Researcher: The target is an HTH arsR-type domain-containing protein from bacteria.

Target sequence: MIEDDEIGVSNEETVAHAKAKMPDEQTMSDLGDFFKNFGDSTRIKIVSALISGELCVADLAEVLEMSASAVSHQLRILRQAKIVKSRRNGKQVYYTIDDNHVGILYSVGLEHIREGR

Starting minibinder: GPSMKAQIRAIAREFGDPELVPILMTGFRLFQALNRRPGEEINADADLDADDEEASEEEGSIRSPAFRAYFLRLARVLARRYVEMKRREAAQ

Folding the sequences together gives this model.
Amino acid sequence: MIEDDEIGVSNEETVAHAKAKMPDEQTMSDLGDFFKNFGDSTRIKIVSALISGELCVADLAEVLEMSASAVSHQLRILRQAKIVKSRRNGKQVYYTIDDNHVGILYSVGLEHIREGR
Amino acid sequence: GPSMKAQIRAIAREFGDPELVPILMTGFRLFQALNRRPGEEINADADLDADDEEASEEEGSIRSPAFRAYFLRLARVLARRYVEMKRREAAQ
């Protein structure tokens, strides 16, 4: 049996939605620059993916094409900053945006970047 | 001088939308998370309460006066865009 079915389920629909809705690389780079005044940021990509819903580390690794350890490291930073929050369901840890203000900021920033083109 | 919180509240008053206060405070947390250097710890609650007297740390620090000034410029851009988005949505 799939281990996720025992303690939690991989969120394949959310993974697919996050991949489909992820802005192109140039837009993500510009959005990263907008929020941090230097190049592309893995952390803003994690925020982008979690806008679509709850994901575990393995799901995020798949969306971002990164190792689970690299994603886990970045999630720790975002959790300490209260940008994301986690919950445990058995052996798996799931992540979401901490509150709706993160989503608002993402949307405003994305619109600003797209309008500035 | 005024704390980061006080400056965020002043921006919210300038743009006439109190919802900007929690939005921009979350923006400060996000801005810190995206800009922290390796080994730097984030304590946004303390940094929101701090004024520029406590901001005399290293130039590249998330606690430096330059970082804080840059965030406030960003906050004004975000505030303007948020109000514009709200106005457009209300007009539809």
């Amino acid at each position: 049996m799939i281990e996720d079915d025992e303690i939690g389920v991989s969120n394949e629909e959310t993974v697919a939605h996050a991949k489909a809705k992820m802005p192109d690389e140039q837009t993500m780079s510009d959005l990263g620059d907008f929020f941090k005044n230097f190049g592309d940021s893995t952390r803003i990509k994690i925020v982008s993916a979690l806008i679509s819903g709850e994901l575990c580390v393995a799901d995020l690794a798949e969306v971002l094409e990164m190792s689970a350890s690299a994603v886990s490291h970045q999630l720790r930073i975002l959790r300490q900053a209260k940008i994301v929050k986690s919950r445990r369901n058995g052996k798996q840890v799931y992540y979401t945006i901490d509150d709706n203000h993160v989503g608002i900021l993402y949307s405003v920033g994305l619109e600003h970047i797209r309008e500035g083109r | 001088g005024p704390s980061m919180k006080a400056q965020i509240r002043a921006i919210a008053r300038e743009f006439g939308d109190p919802e900007l206060v929690p939005i921009l405070m979350t923006g400060f947390r996000l801005f810190q998370a995206l800009n922290r250097r390796p080994g730097e710890e984030i304590n946004a609650d303390a940094d929101l309460d701090a004024d520029d007297e406590e901001a005399s740390e290293e130039e590249g620090s998330i606690r430096s006066p330059a970082f804080r000034a840059y965030f406030l410029r960003l906050a004004r851009v975000l505030a303007r865009r948020y109000v514009e988005m709200k106005r457009r949505e209300a007009a539809q």

Modeller: Every structure and binding effect here is a computed prediction, plausible but not measured.

Researcher: The first candidate puts histidine in place of the binder's Gly27, which just grazes target Leu105. What happens?

Modeller: Predicted affinity decreases sharply, and no reliable binding arrangement emerges. Glycine probably lets this helix lie close to the target, leaving no room for a ring. The starting design remains the parent, the best so far and the base for further mutations.

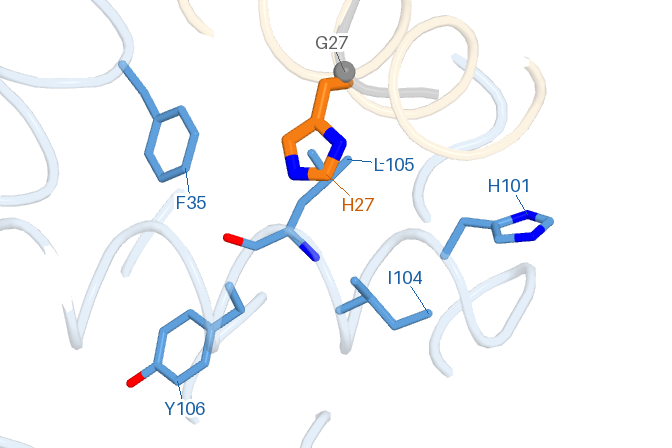
Histidine in place of Gly27, laid onto the parent's pose near target Leu105, with the old residue gray, the new orange and the target's residues blue. Here and below, any dashes link polar atoms that lie close in one sampled model; the text goes by what most predictions agree on, which may be fewer bonds.

Researcher: What about lysine in place of Arg29, which rests against the target's likewise positive Lys82?

Modeller: It is predicted to bind better and becomes the parent. Lys29 leaves target Lys82 and only brushes target Ala81 and Ile83. Elsewhere, binder Glu84 is no longer close to target Glu115. Less repulsion between like charges may explain the gain.

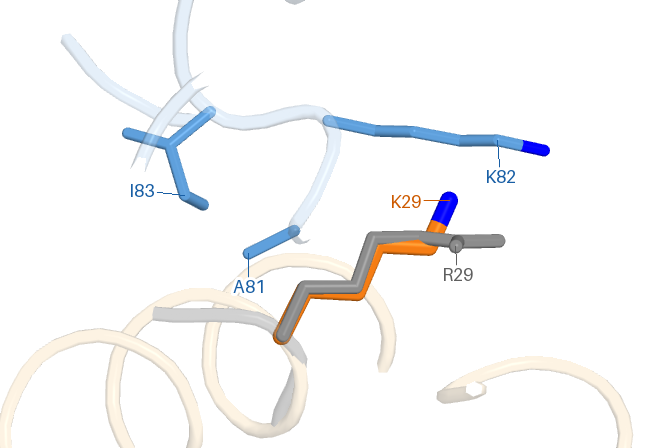
Lysine in place of Arg29, with target Ala81, Lys82 and Ile83.

Researcher: Back at Gly27, with its faint contact to target Leu105, how does arginine fare in its place?

Modeller: Predicted binding is much worse, with no dependable placement on the target. Histidine and arginine differ in shape but both add bulk, which suggests that space is the limit. Glycine stays.

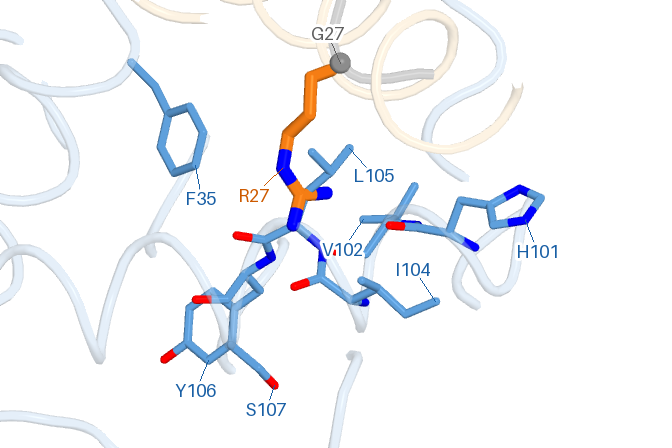
Arginine in place of Gly27, overlaid on the parent's pose near target Phe35 and Leu105.

Researcher: Binder Pro22 sits against target His101. What does threonine in its place do?

Modeller: It greatly decreases predicted affinity and leaves the complex uncertain. Proline's ring may both fit the histidine and shape the backbone of the binder's second helix in a way threonine cannot.

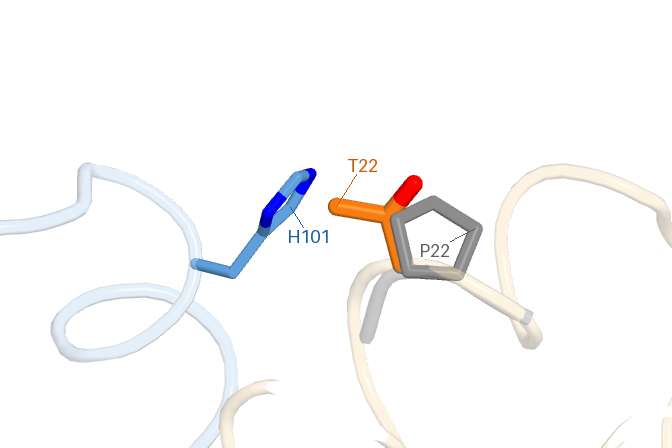
Threonine in place of Pro22, overlaid on the parent's pose beside target His101.

Researcher: Next come isoleucine in place of Thr26 and glutamate in place of Leu78. The threonine hydrogen-bonds to target Asp99 and touches His101, Val102 and Leu105; the leucine lies against target Phe34 and Phe35.

Modeller: This candidate is predicted to bind far worse, and its contacts cannot be trusted. Isoleucine lacks threonine's hydroxyl, while glutamate brings charge to an aromatic patch. Either could be responsible.

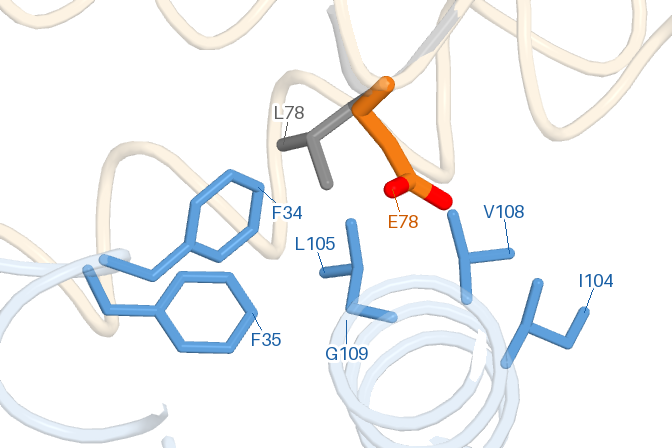
Glutamate in place of Leu78, overlaid on the parent's pose near target Phe34 and Phe35.

Researcher: And glutamine in place of Asn35? The asparagine hydrogen-bonds to the target backbone at Phe35 and Asn37 and leans on Lys36 between them.

Modeller: Predicted affinity decreases steeply. Gln35 still touches target Lys36, but now bonds to that residue's backbone instead. The extra methylene apparently shifts the amide, though that alone hardly explains so large a loss.

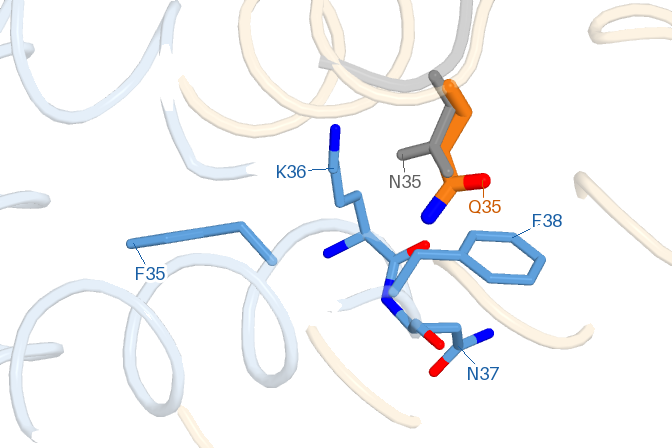
Glutamine in place of Asn35, with target Phe35, Lys36 and Asn37.

Researcher: In the binder's fourth helix, Arg81 touches target Val108, hydrogen-bonds to His112 and forms a salt bridge with Glu115. Suppose tyrosine takes its place.

Modeller: The candidate is predicted to bind much worse, with no convincing complex. A broad, rigid ring may fit poorly where a flexible chain runs past target Val108 and His112. The parent is unchanged.

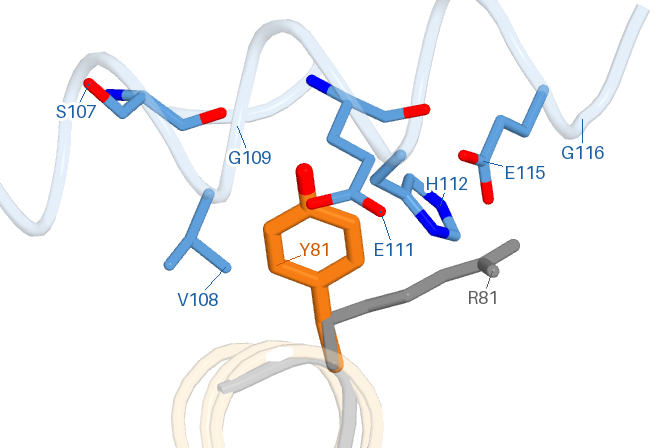
Tyrosine in place of Arg81, overlaid on the parent's pose near target Val108, His112 and Glu115.

Researcher: What of glutamate in place of Arg36, a loop residue touching target Ile77, together with arginine in place of Tyr70, which meets target Asn37?

Modeller: Predicted affinity increases, and both mutations join Lys29 in the parent. Glu36 keeps the contact with target Ile77 and adds a salt bridge to target Arg43, while Arg70 only skims Asn37. The new charge pairing is a plausible cause, but neither mutation is assessed alone.

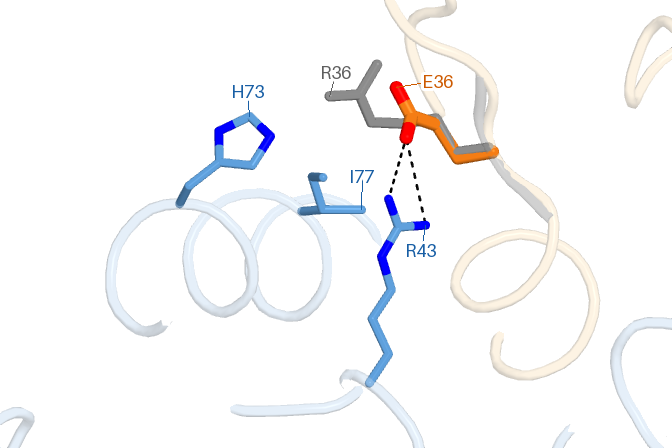
Glutamate in place of Arg36, with target Arg43, His73 and Ile77.

Researcher: Now take lysine in place of Arg81 and methionine in place of Arg88. Both arginines pair with target Glu115; the former also meets target Val108 and His112, and the latter pairs with target Glu111.

Modeller: There is a large decrease in predicted affinity, and the binder's position is unclear. Methionine cannot form salt bridges, and the shorter lysine may miss the histidine. Their effects cannot be separated.

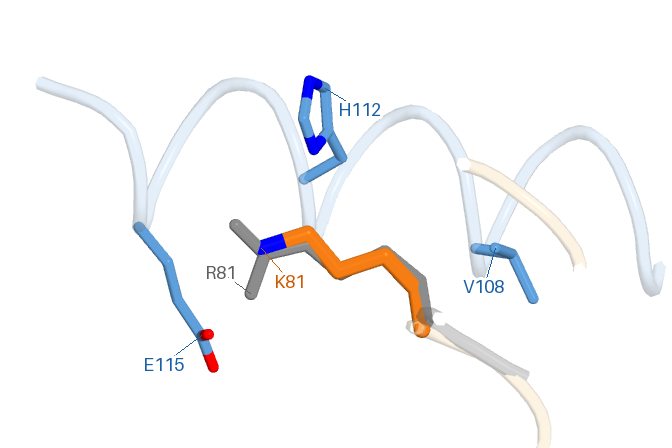
Lysine in place of Arg81, overlaid on the parent's pose near target Val108, His112 and Glu115.

Researcher: How about arginine in place of Thr26, with aspartate in place of Tyr82? The threonine bonds to target Asp99 amid His101, Val102 and Leu105, and the tyrosine covers target Ile104 and Val108.

Modeller: The pair is predicted to bind far worse, with no reliable interface to inspect. Arginine may be too large for the threonine's niche despite the nearby acid, and aspartate is probably a poor partner for two hydrophobic side chains.

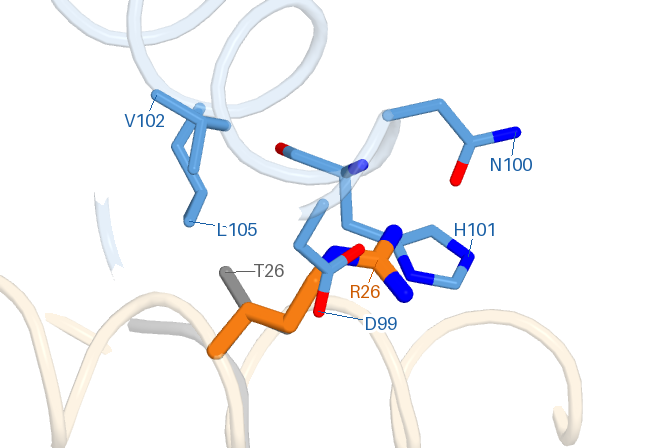
Arginine in place of Thr26, overlaid on the parent's pose near target Asp99, His101 and Val102.

Researcher: Another candidate has alanine in place of Leu78 and leucine in place of Arg81. In this parent, Leu78 touches target Phe34, Phe35, Leu105 and Val108, while Arg81 engages target Val108, His112 and Glu115.

Modeller: Its predicted affinity decreases greatly, and the docking is uncertain. Alanine probably leaves a hollow in the hydrophobic contact, and leucine's side chain cannot hydrogen-bond to the histidine. Both may contribute.

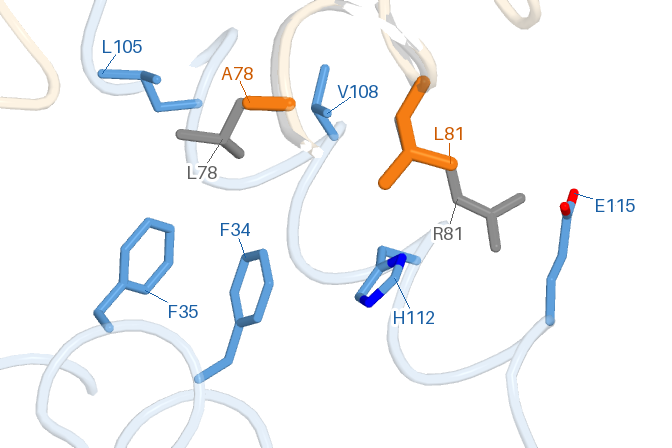
Leucine in place of Arg81 and alanine in place of Leu78, overlaid on the parent's pose near target Phe34, Val108 and His112.

Researcher: And lysine in place of Leu78 by itself, facing that same hydrophobic cluster?

Modeller: Binding is predicted to be much worse, without a credible bound structure. This single mutation shows that the position matters in its own right, presumably because burying a charge among those side chains is costly. The parent keeps its leucine.

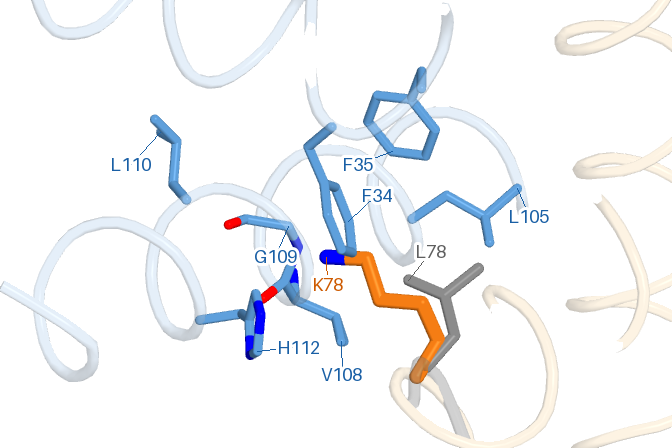
Lysine in place of Leu78, overlaid on the parent's pose near target Phe34, Phe35 and Leu105.

Researcher: Binder Ile23 lies against target His101, Ile104 and Leu105, and binder Arg70 grazes target Asn37. What follows from proline in place of Ile23 and glutamate in place of Arg70?

Modeller: Predicted affinity decreases sharply, and no new contacts can be assigned. Proline could distort the helix and give up isoleucine's packing, although the charge reversal may also matter.

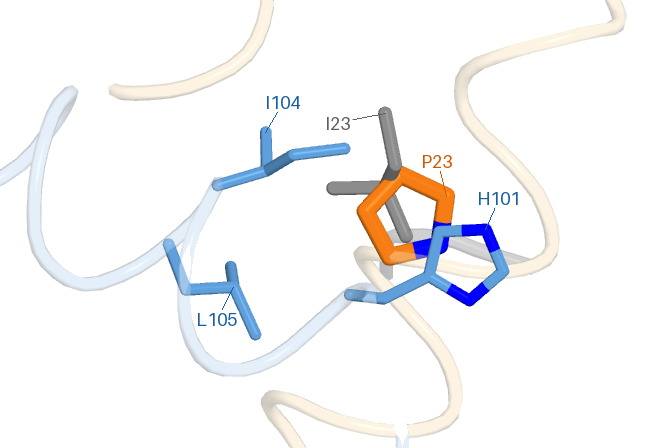
Proline in place of Ile23, overlaid on the parent's pose near target His101, Ile104 and Leu105.

Researcher: Consider asparagine in place of Pro22, which touches target His101, plus glutamate in place of Ala33, whose backbone hydrogen-bonds to target Arg43.

Modeller: That candidate is predicted to bind far worse, and its orientation is unresolved. Losing the proline might be enough, judging by the earlier threonine there. Glutamate may also crowd a spot where alanine fits.

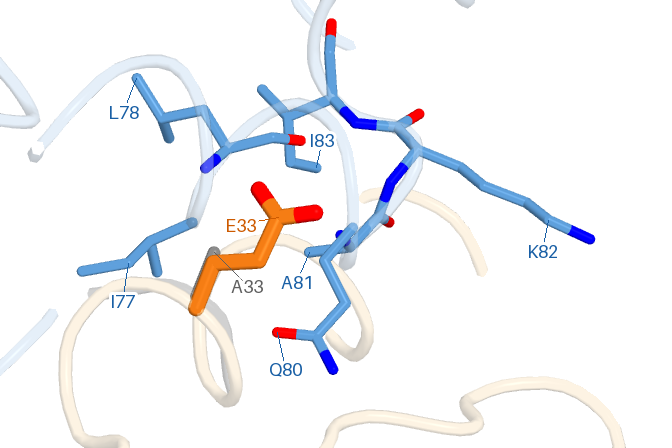
Glutamate in place of Ala33, overlaid on the parent's pose near target Ile77, Ala81 and Ile83.

Researcher: What about leucine in place of Ile23 and lysine in place of Leu30? Ile23 meets target His101, Ile104 and Leu105; Leu30 meets target Phe35, Ile83 and Leu105.

Modeller: Predicted affinity decreases by a wide margin, with no trustworthy complex. A charge in Leu30's greasy surroundings is the likelier culprit, but the altered branching at binder position 23 cannot be cleared.

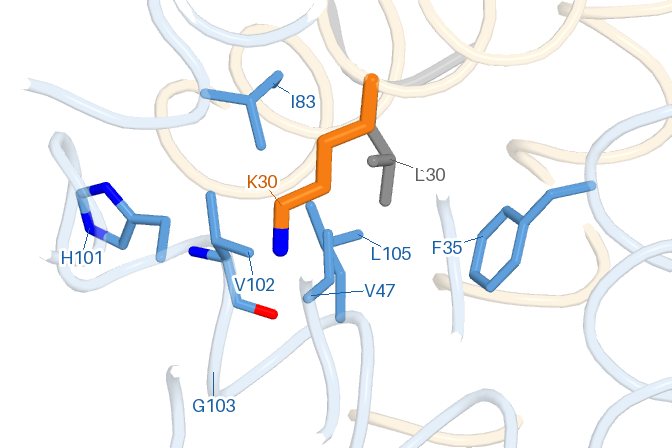
Lysine in place of Leu30, overlaid on the parent's pose near target Phe35, Ile83 and Leu105.

Researcher: Next is leucine in place of Lys29, which brushes target Ala81 and Ile83, with serine in place of Ile42, a loop residue resting on target Gln80 and Ala81.

Modeller: Much worse binding is predicted, and the placement is doubtful. Serine may lose the loop's packing, and leucine may be ill-suited to a position that appears partly exposed. Neither is carried forward.

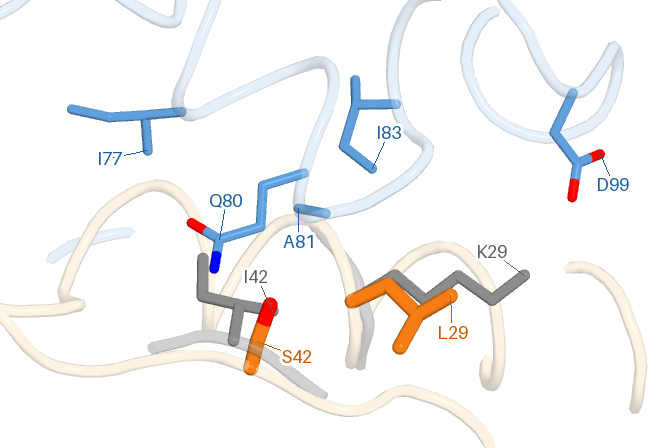
Serine in place of Ile42 and leucine in place of Lys29, overlaid on the parent's pose near target Gln80, Ala81 and Ile83.

Researcher: How does serine in place of Glu36 fare alongside glutamate in place of Arg81? Glu36 pairs with target Arg43 and touches Ile77; Arg81 contacts target Val108 and His112 and pairs with Glu115.

Modeller: This candidate is predicted to bind better and becomes the parent. Ser36 hydrogen-bonds to target Arg43 through both backbone and side chain. Glu81 keeps the packing against target Val108 and His112 and the bond to the histidine, but sits near the like-charged Glu115.

Nearby the loop, binder Phe31 shifts from target Phe35 to Lys36, binder Leu34 shifts from target Lys36 to Asn37, and binder Asn35 loses its bond to the backbone of target Phe35. The serine's bonds and this repacking may outweigh the lost salt bridges, but the contacts do not settle which mutation helps.

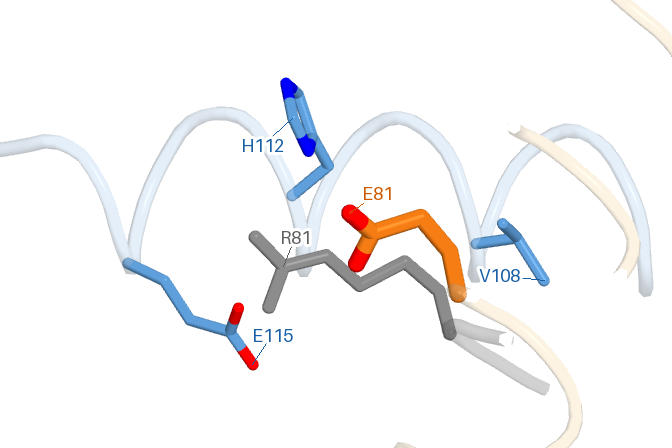
Glutamate in place of Arg81, with target Val108, His112 and Glu115.

Researcher: And phenylalanine in place of Leu34, with methionine in place of Tyr82? The leucine touches target Phe35, Asn37, Arg43 and Ile44, and the tyrosine touches target Ile104 and Val108.

Modeller: Predicted affinity decreases greatly. The new phenylalanine keeps the leucine's partners and also reaches target Val47, while Met82 holds target Val108 but loses Ile104. Binder Phe31 and Leu74 gain contacts with target Phe35 and Phe34, respectively. Added contacts need not mean a better fit: the ring may crowd its site, or the tyrosine's coverage may be missed.

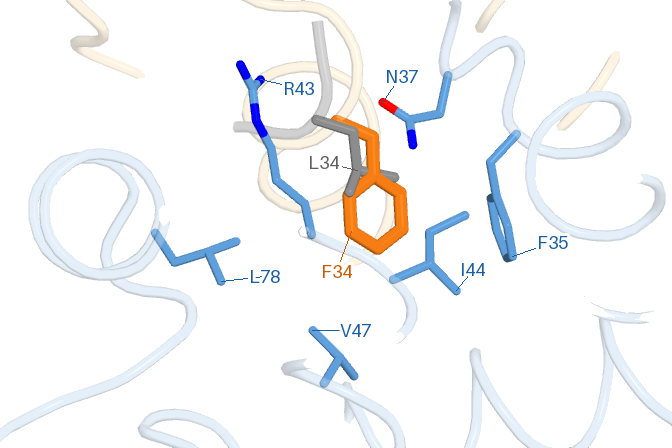
Phenylalanine in place of Leu34, with target Phe35, Arg43, Ile44 and Val47.

Researcher: Which design comes out best overall?

Modeller: The one with lysine in place of Arg29, serine in place of Arg36, arginine in place of Tyr70 and glutamate in place of Arg81. It is predicted to bind far better than the start, with a confidently modelled interface.

Its sequence: GPSMKAQIRAIAREFGDPELVPILMTGFKLFQALNSRPGEEINADADLDADDEEASEEEGSIRSPAFRARFLRLARVLAREYVEMKRREAAQ

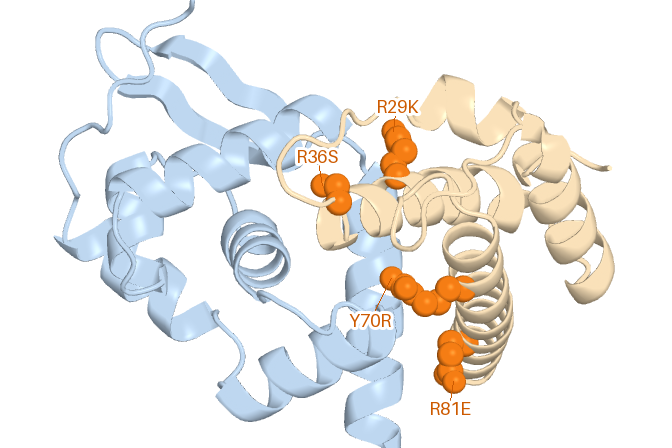
The whole final complex, with the target pale blue, the binder pale orange and side chains that differ from the start as orange spheres.

Researcher: What does this target want from a binder?

Modeller: The predictions favor hydrophobic coverage of target Phe34, Phe35, Ile104, Leu105 and Val108, supplied from two binder helices by residues including Ile23, Leu30, Leu34, Leu78 and Tyr82. Single mutations support keeping the binder's Leu78, Pro22, Gly27 and Asn35, although Asn35's role in the best design is unclear. Evidence for the others, and for Thr26 by target Asp99 and Ile42 by target Ala81, comes from contacts and paired mutations.

Around that core, they favor a hydrogen-bond acceptor such as serine or glutamate at binder position 36, facing target Arg43, and a flexible polar side chain at binder position 81 that can bond to target His112. Lysine is preferred to arginine at binder position 29, near target Lys82. On the binder, they argue against bulk at position 27, a longer amide at 35, tyrosine at 81 and charges pointing into the hydrophobic patch.